Biochemist: The surface this nanobody covers on its target, an outer membrane protein, is mostly strands with some loops, mixing charged and hydrophobic side chains.

The target sequence is: MSIRNVICVMVANNNFGFVEGAEYKMDLKTRCIIKGEEEWRAVVEDRGNIYIYSSDTMKTIAVFEFK

The starting binder is: QVQLQESGGGLVQAGGSLRLSCAASGNSISKYPVGWYRQAPGKERELVASIDFSGSTNYADSVKGRFTISRDNAKNTVYLQMNSLKPEDTAVYYCAAEPLGPVRRRPDGLVADDYWGQGTQVTVSS

Backbone model:
């Protein structure tokens, strides 16, 4: 199964509905975090941190870790 | 938008090396994460290596230590250096530019917003 649990460890921009401390599912095949009915493209770093960025500004929206 | 063209594939003996190129046109590749994927006959397309816009990389376990992804923004190109090739590396290799933000899924499970090249065949003989 290509789905893993991730936990949101930081929210830099709370306008997008990510919640610090909340658990989300990530599709490893597409590298997308699932938030309700939305999917968001994430960027995975070698150390295991997972970032969602704003497409407009390239600034961090939220950060996640694998559980 | 961005158009991608892979090159550098071919036939190589086991233990050999190839360097794949993913040349972009129409827009700068520097603002997208880029992934190299491969698909062998009868198998699902799988991520092999990825590089983000900060230069951070990830690799599938099956290629770690043998493959290196790199980005040359001045040439608008992403590379995959493949060393110590094995017959199981035989596949069509694709590059994808992967826009940030919310995405839509295609019926086949791929992300509709991604830009894909047409692929380049790599065949590794024993």
């Amino acid at each position: 199964m290509s789905i893993r649990n991730v936990i949101c460890v930081m929210v830099a921009n709370n306008n997008f509905g990510f919640v610090e401390g909340a658990e989300y599912k990530m599709d490893l095949k597409t590298r997308c975090i699932i938030k309700g009915e939305e999917e968001w493209r994430a960027v995975v770093e070698d150390r295991g941190n997972i970032y969602i960025y704003s497409s407009d500004t390239m600034k961090t929206i939220a950060v996640f870790e694998f559980k | 938008q961005v158009q991608l063209q892979e090159s550098g594939g071919g036939l190589v003996q086991a233990g050999g090396s190839l360097r794949l190129s993913c040349a972009a046109s129409g827009n700068s590749i520097s603002k997208y994460p880029v992934g190299w994927y491969r698909q062998a006959p009868g198998k699902e397309r799988e991520l092999v290596a990825s590089i983000d816009f900060s230069g951070s990389t990830n690799y599938a376990d099956s290629v770690k230590g043998r493959f290196t992804i790199s980005r040359d923004n001045a040439k608008n190109t992403v590379y995959l250096q493949m060393n110590s090739l094995k017959p199981e590396d035989t596949a069509v290799y694709y590059c994808a530019a992967e826009p940030l933000g919310p995405v839509r899924r295609r019926p086949d499970g791929l992300v509709a917003d991604d830009y894909w090249g047409q692929g380049t065949q790599v065949t590794v003989s024993s």

How do they meet?

Structural biologist: Mainly through the binder's CDR3 loop, helped by CDR2 and the framework. These structures and binding effects, however believable, are computed rather than measured. Numbering runs sequentially along each chain, without an antibody scheme.

Biochemist: The first round changes binder serine 56 to glutamate and glycine 101 to serine. True or false: this variant binds less tightly than the start.

Structural biologist: True, it is predicted to bind far less tightly. Binder Ser56 grazes target Glu45 and Asp46, while binder Gly101 pairs backbones with target Arg41. The variant has no reliable pose. Charge repulsion or backbone crowding could be responsible.

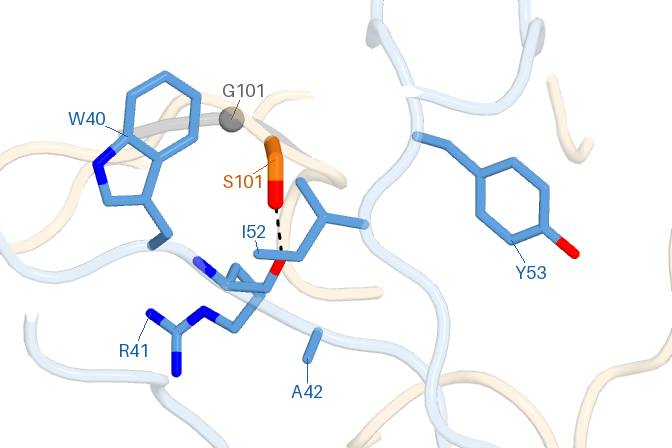
Glycine 101 to serine near target Trp40, Arg41 and Tyr53, with the old side chain gray, the new orange and target residues blue. Dashes in these pictures mark polar contacts in a single prediction; some don't hold up in repeat predictions, and the text doesn't count them.

Biochemist: Does changing arginine 105 to tyrosine enhance binding?

Structural biologist: No, it reduces predicted binding. Binder Arg105 forms salt bridges with target Asp27 and Glu39 and a hydrogen bond to target Thr30. The variant cannot be placed confidently, but a neutral ring would presumably forfeit both bridges.

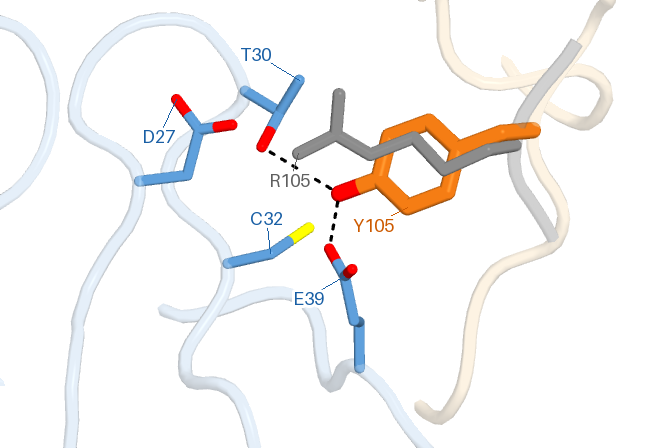
Arginine 105 to tyrosine, with target Asp27, Thr30 and Glu39.

Biochemist: What happens to binding on changing proline 102 to tyrosine?

Structural biologist: It is predicted to fall sharply. Binder Pro102 rests against target Trp40, and no dependable pose shows where tyrosine goes. A bulky ring may fit poorly here.

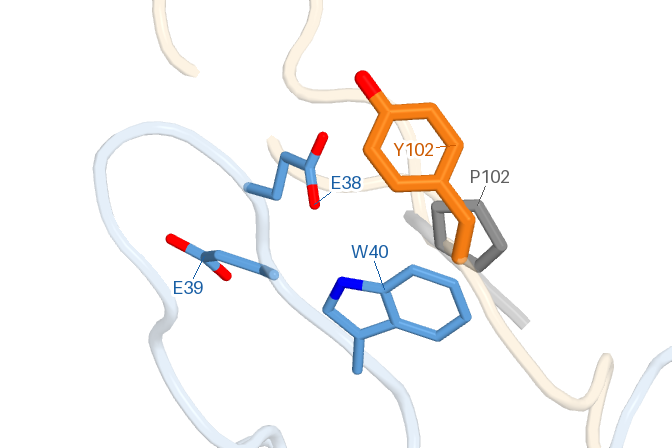
Proline 102 to tyrosine, with target Glu38, Glu39 and Trp40.

Biochemist: How would serine 56 to arginine, with glycine 109 to leucine, change engagement?

Structural biologist: It greatly weakens modelled engagement. Arginine might seem suited to target Glu45 and Asp46, but the variant's placement is uncertain. Binder Gly109 only brushes target Thr30, so leucine might act by distorting CDR3. This round cannot separate the two mutations.

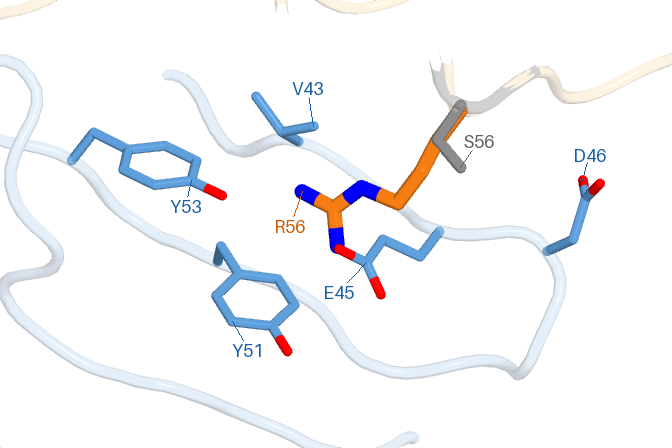
Serine 56 to arginine, overlaid on the earlier pose near target Glu45 and Asp46.

Biochemist: True or false: proline 33 to alanine plus arginine 105 to glutamine loosens binding.

Structural biologist: True, predicted binding is much weaker, with no trustworthy pose. Binder Pro33, in CDR1, hardly reaches target Val43, whereas binder Arg105 holds two salt bridges. Losing that charge is the likelier cause, though alanine may contribute.

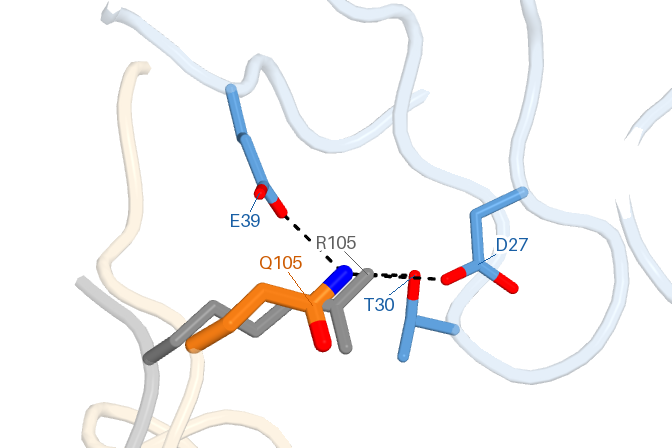
Arginine 105 to glutamine, with target Asp27, Thr30 and Glu39.

Biochemist: Does glutamate 98 to isoleucine, with glycine 101 to threonine, enhance binding?

Structural biologist: No, computed binding drops steeply, and the pose is unresolved. Isoleucine cannot replace binder Glu98's salt bridges to target Arg31 and Arg41, and branched threonine may disturb the backbone pairing with that same Arg41. The start remains the running best.

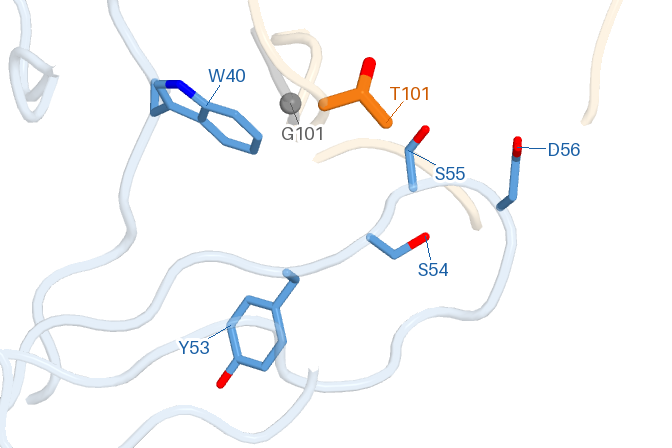
Glycine 101 to threonine, with target Trp40, Tyr53 and Ser55.

Biochemist: What happens with proline 102 to arginine?

Structural biologist: Predicted binding goes up. Binder Arg102 still lies against target Trp40 and adds packing and a salt bridge with target Glu38. Unlike tyrosine, it offers a flexible stem with a positive tip, which probably suits an aromatic residue near an acid. This becomes the running best.

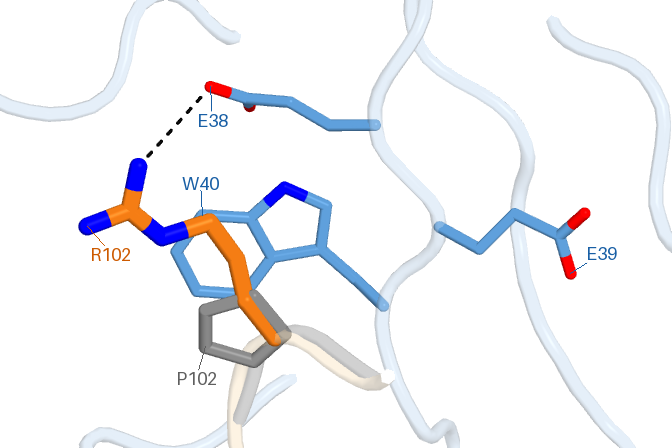
Proline 102 to arginine, with target Glu38, Glu39 and Trp40.

Biochemist: How would aspartate 52 to tyrosine change engagement?

Structural biologist: It leaves predicted engagement about the same. Binder Asp52, in CDR2, touches target Val43 but sits near the like charge of target Glu45. Tyrosine keeps the Val43 contact, leans on target Val44 and hydrogen bonds to its backbone. Those apparent gains do not explain the flat result, and the mutation is not kept.

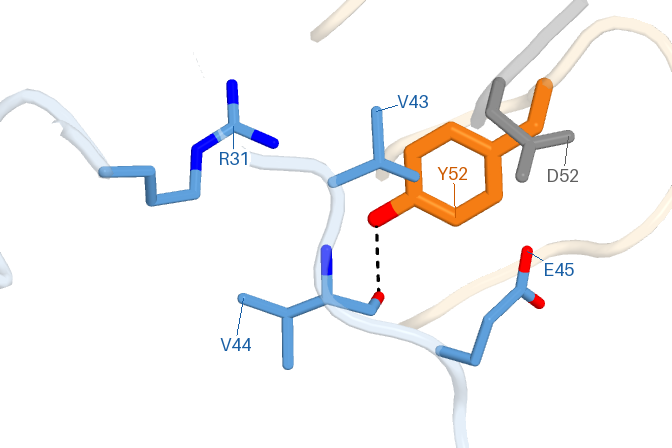
Aspartate 52 to tyrosine, with target Val43, Val44 and Glu45.

Biochemist: True or false: the lysine 31 to phenylalanine variant binds less tightly than the running best.

Structural biologist: True, it is expected to bind less tightly. Both side chains at this CDR1 position rest on target Met58, so the contacts offer no clear reason. Lysine stays.

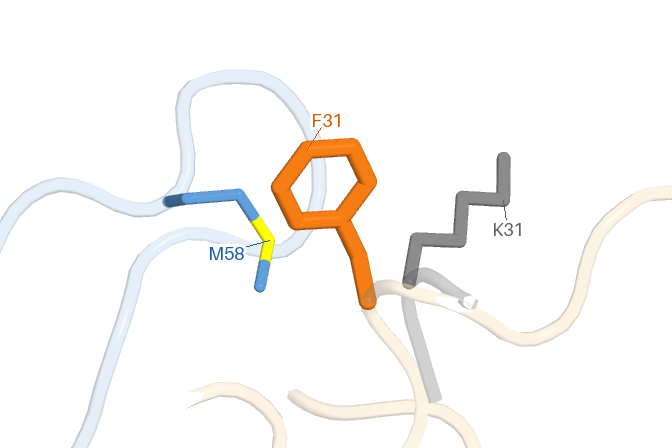
Lysine 31 to phenylalanine, with target Met58.

Biochemist: Does glycine 109 to threonine enhance binding?

Structural biologist: No, it greatly reduces predicted binding and leaves no convincing pose. Binder Gly109 scarcely meets target Thr30, so its value may lie in a backbone shape that glycine adopts easily. That would also fit the earlier round with leucine here.

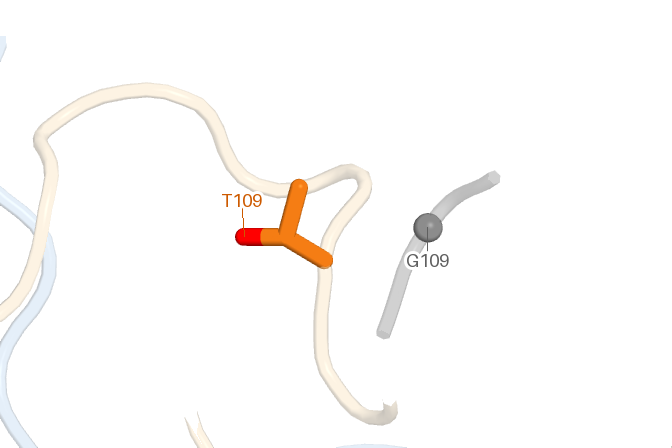
Glycine 109 to threonine, overlaid on the earlier pose, with no target residue close enough to draw.

Biochemist: What happens with proline 99 to glutamine and leucine 100 to aspartate?

Structural biologist: Computed binding goes down a long way, without a settled pose. Binder Pro99 skims target Arg41, and binder Leu100 nestles against target Ser55 and Met58. Burying a charge beside methionine could be costly, and losing proline could loosen the loop. Neither is kept.

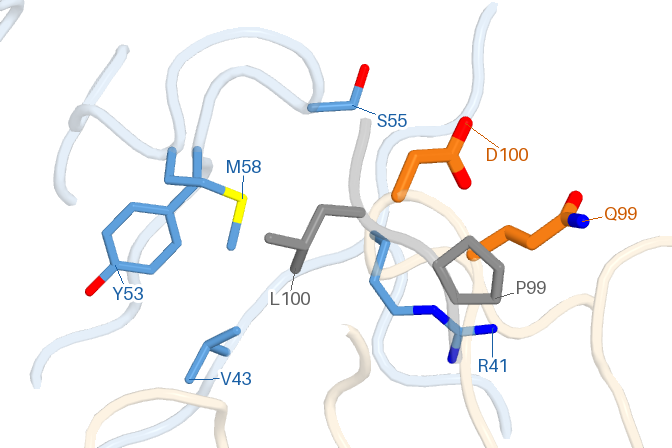
Proline 99 to glutamine and leucine 100 to aspartate, overlaid on the earlier pose near target Arg41, Ser55 and Met58.

Biochemist: How would aspartate 52 to serine, with asparagine 58 to tyrosine, change engagement?

Structural biologist: It strengthens modelled engagement. Binder Ser52 hydrogen bonds to target Glu45, where aspartate posed a like charge. Binder Ser54 also bonds to that glutamate, while binder Ser56 packs against it and bonds to target Asp46. Binder position 58 goes from glancing contacts to no steady one.

Small hydroxyl groups seem to suit this acidic patch, since removing the charge with Tyr52 brought no gain. Still, neither mutation is tested alone, and both carry forward.

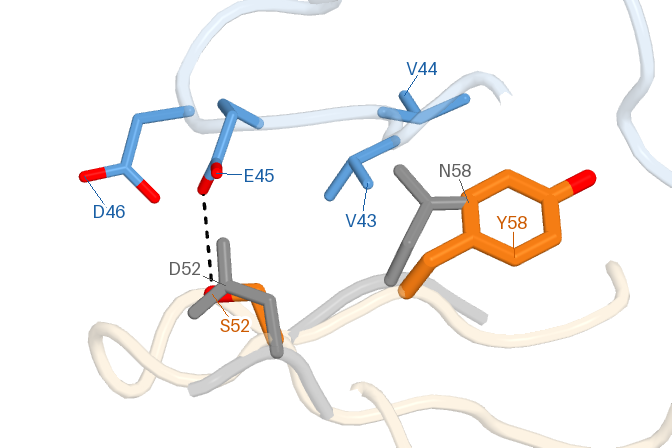
Aspartate 52 to serine and asparagine 58 to tyrosine, with target Val44, Glu45 and Asp46.

Biochemist: True or false: proline 33 to glutamine gives looser binding than the running best.

Structural biologist: False, it is predicted to bind more tightly. Where proline only grazes target Val43, binder Gln33 packs against target Arg31 and Val43 and hydrogen bonds to the backbone of target Ala42. Its reach and amide probably account for the gain.

Elsewhere, binder Ser50 bonds to target Arg31, binder Tyr58 meets target Val44, and the backbone of binder Pro99 bonds to target Arg41, although binder Leu100 leaves target Ser55. Gln33 joins the running best.

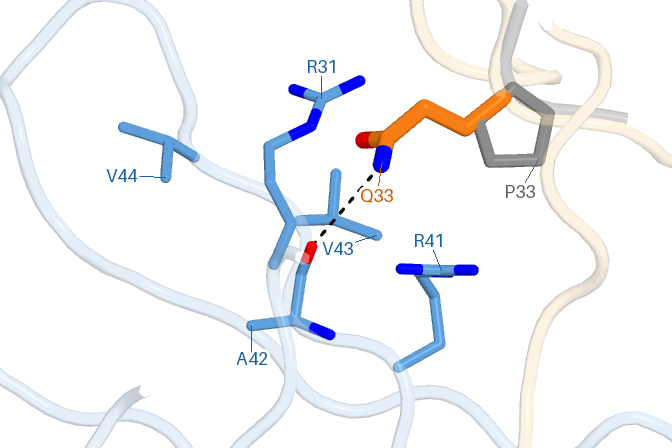
Proline 33 to glutamine, with target Arg31, Ala42 and Val43.

Biochemist: Does aspartate 114 to glycine enhance binding?

Structural biologist: No, predicted binding is much reduced. Binder Asp114 forms a salt bridge with target Arg41, while glycine makes no lasting contact. The binder also loses Gln33's packing on target Arg31, Leu100's on target Tyr53 and Arg105's hydrogen bond to target Thr30, gaining only Ser52 against target Val43. The bridge may steady the wider interface, and aspartate stays.

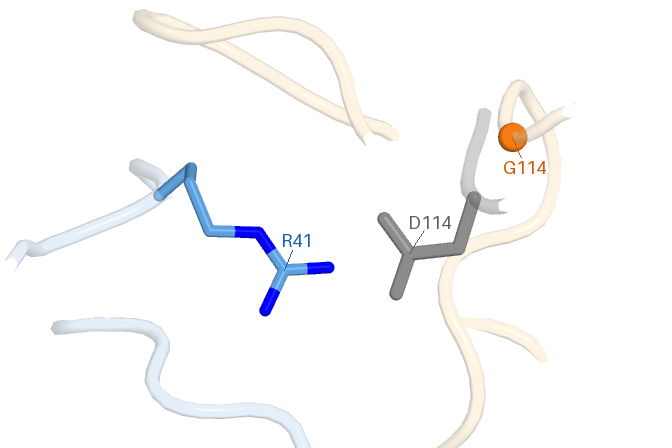
Aspartate 114 to glycine, with target Arg41.

Biochemist: What happens with glutamate 98 to alanine and arginine 102 to phenylalanine?

Structural biologist: Expected binding falls heavily, and no reliable pose emerges. Binder Glu98 pairs with target Arg31, and binder Arg102 with target Glu38. Neither replacement can form a salt bridge, so either loss could matter. Both charged residues stay.

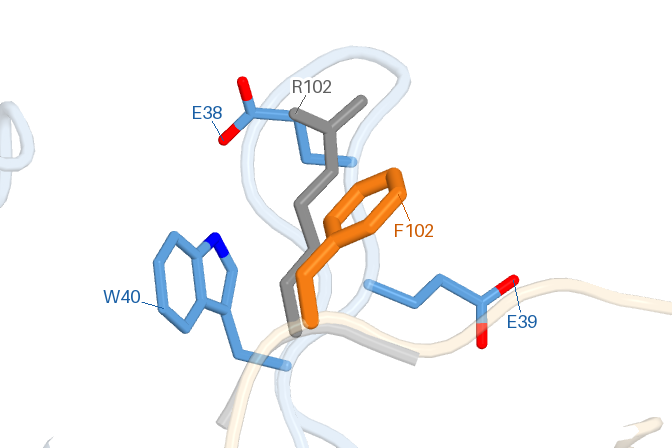
Arginine 102 to phenylalanine, with target Glu38, Glu39 and Trp40.

Biochemist: How would leucine 100 to valine, with valine 111 to isoleucine, change engagement?

Structural biologist: It strengthens predicted engagement. Binder Val100 retains leucine's contacts with target Tyr53 and Met58 and adds target Ser55. Binder Ile111 keeps target Thr30 and reaches target Cys32. These modest hydrophobic changes plausibly improve the fit, though their shares are unknown. Both enter the running best.

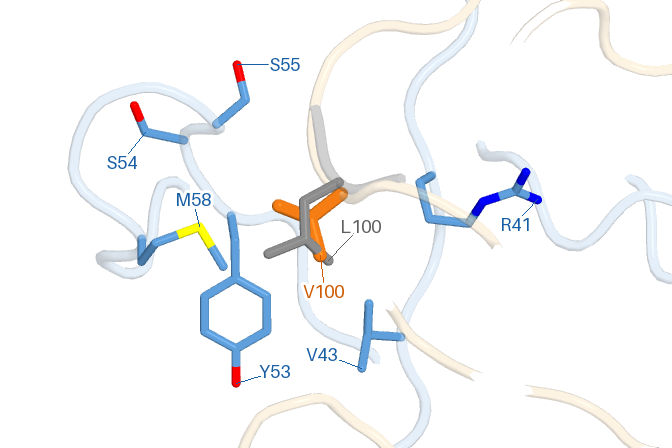
Leucine 100 to valine, with target Tyr53, Ser55 and Met58.

Biochemist: True or false: the glycine 101 to leucine variant binds less tightly.

Structural biologist: True, far less tightly in the prediction. Binder Gly101 makes backbone hydrogen bonds with target Arg41 and Tyr53, and leucine keeps only the first. Binder Val100 loses target Tyr53 and Ser55, and binder Lys31 loses target Met58, although binder Glu98 regains its bridge to target Arg41. A side chain here probably wedges the surfaces apart, consistent with the serine and threonine rounds. Glycine stays.

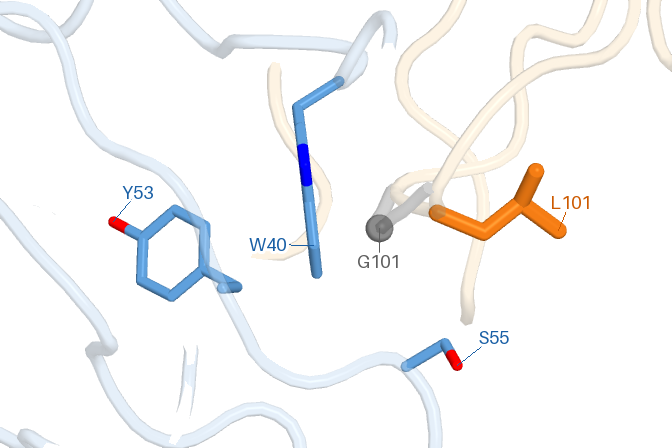
Glycine 101 to leucine, with target Trp40, Tyr53 and Ser55.

Biochemist: Does glycine 35 to glutamine enhance binding?

Structural biologist: No, it reduces computed binding. Either residue at this CDR1 position only brushes target Arg31. With glutamine, however, binder Leu47 and Ser50 lose that arginine, and binder Glu44 loses its salt bridge to target Lys29. The added bulk may displace these neighbours, outweighing a regained bridge from binder Glu98 to target Arg41. The mutation is dropped.

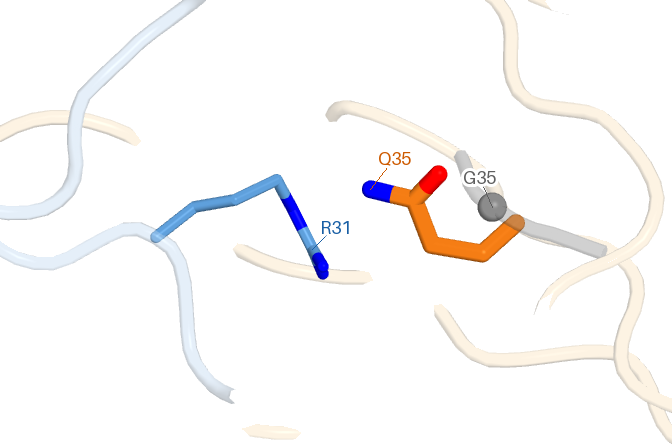
Glycine 35 to glutamine, with target Arg31.

Biochemist: Which design comes out best overall?

Structural biologist: The one carrying Gln33, Ser52, Tyr58, Val100, Arg102 and Ile111. It is predicted to bind far better than the start, with a confidently modelled interface.

Its sequence is: QVQLQESGGGLVQAGGSLRLSCAASGNSISKYQVGWYRQAPGKERELVASISFSGSTYYADSVKGRFTISRDNAKNTVYLQMNSLKPEDTAVYYCAAEPVGRVRRRPDGLIADDYWGQGTQVTVSS

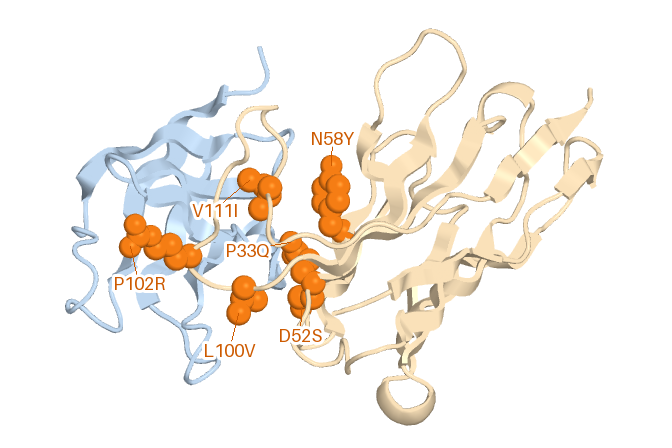
The whole final complex, target pale blue and binder pale orange, with side chains that differ from the start as orange spheres.

Biochemist: So what does this target want from a binder?

Structural biologist: The predictions favor a CDR3 that pairs backbones with the target, through binder Gly101 to target Arg41 and Tyr53, and binder Val103 to target Glu39. Around that, they favor complementary charges: binder Arg102 for target Glu38, binder Arg105 for target Asp27 and Glu39, and binder Glu44, Glu98 and Asp114 for target Lys29, Arg31 and Arg41 respectively.

They also favor hydrophobic groups, with binder Phe53 and Val100 over target Tyr53 and Met58, and binder Ile111 against target Thr30 and Cys32. Binder Gln33 supplies an amide that reaches the target backbone, while serines at binder positions 52 and 56 suit target Glu45.

They disfavor side chains at binder Gly35, Gly101 and Gly109, the aromatic rings tried at binder positions 31, 102 and 105, and removing the CDR3 charges that form salt bridges.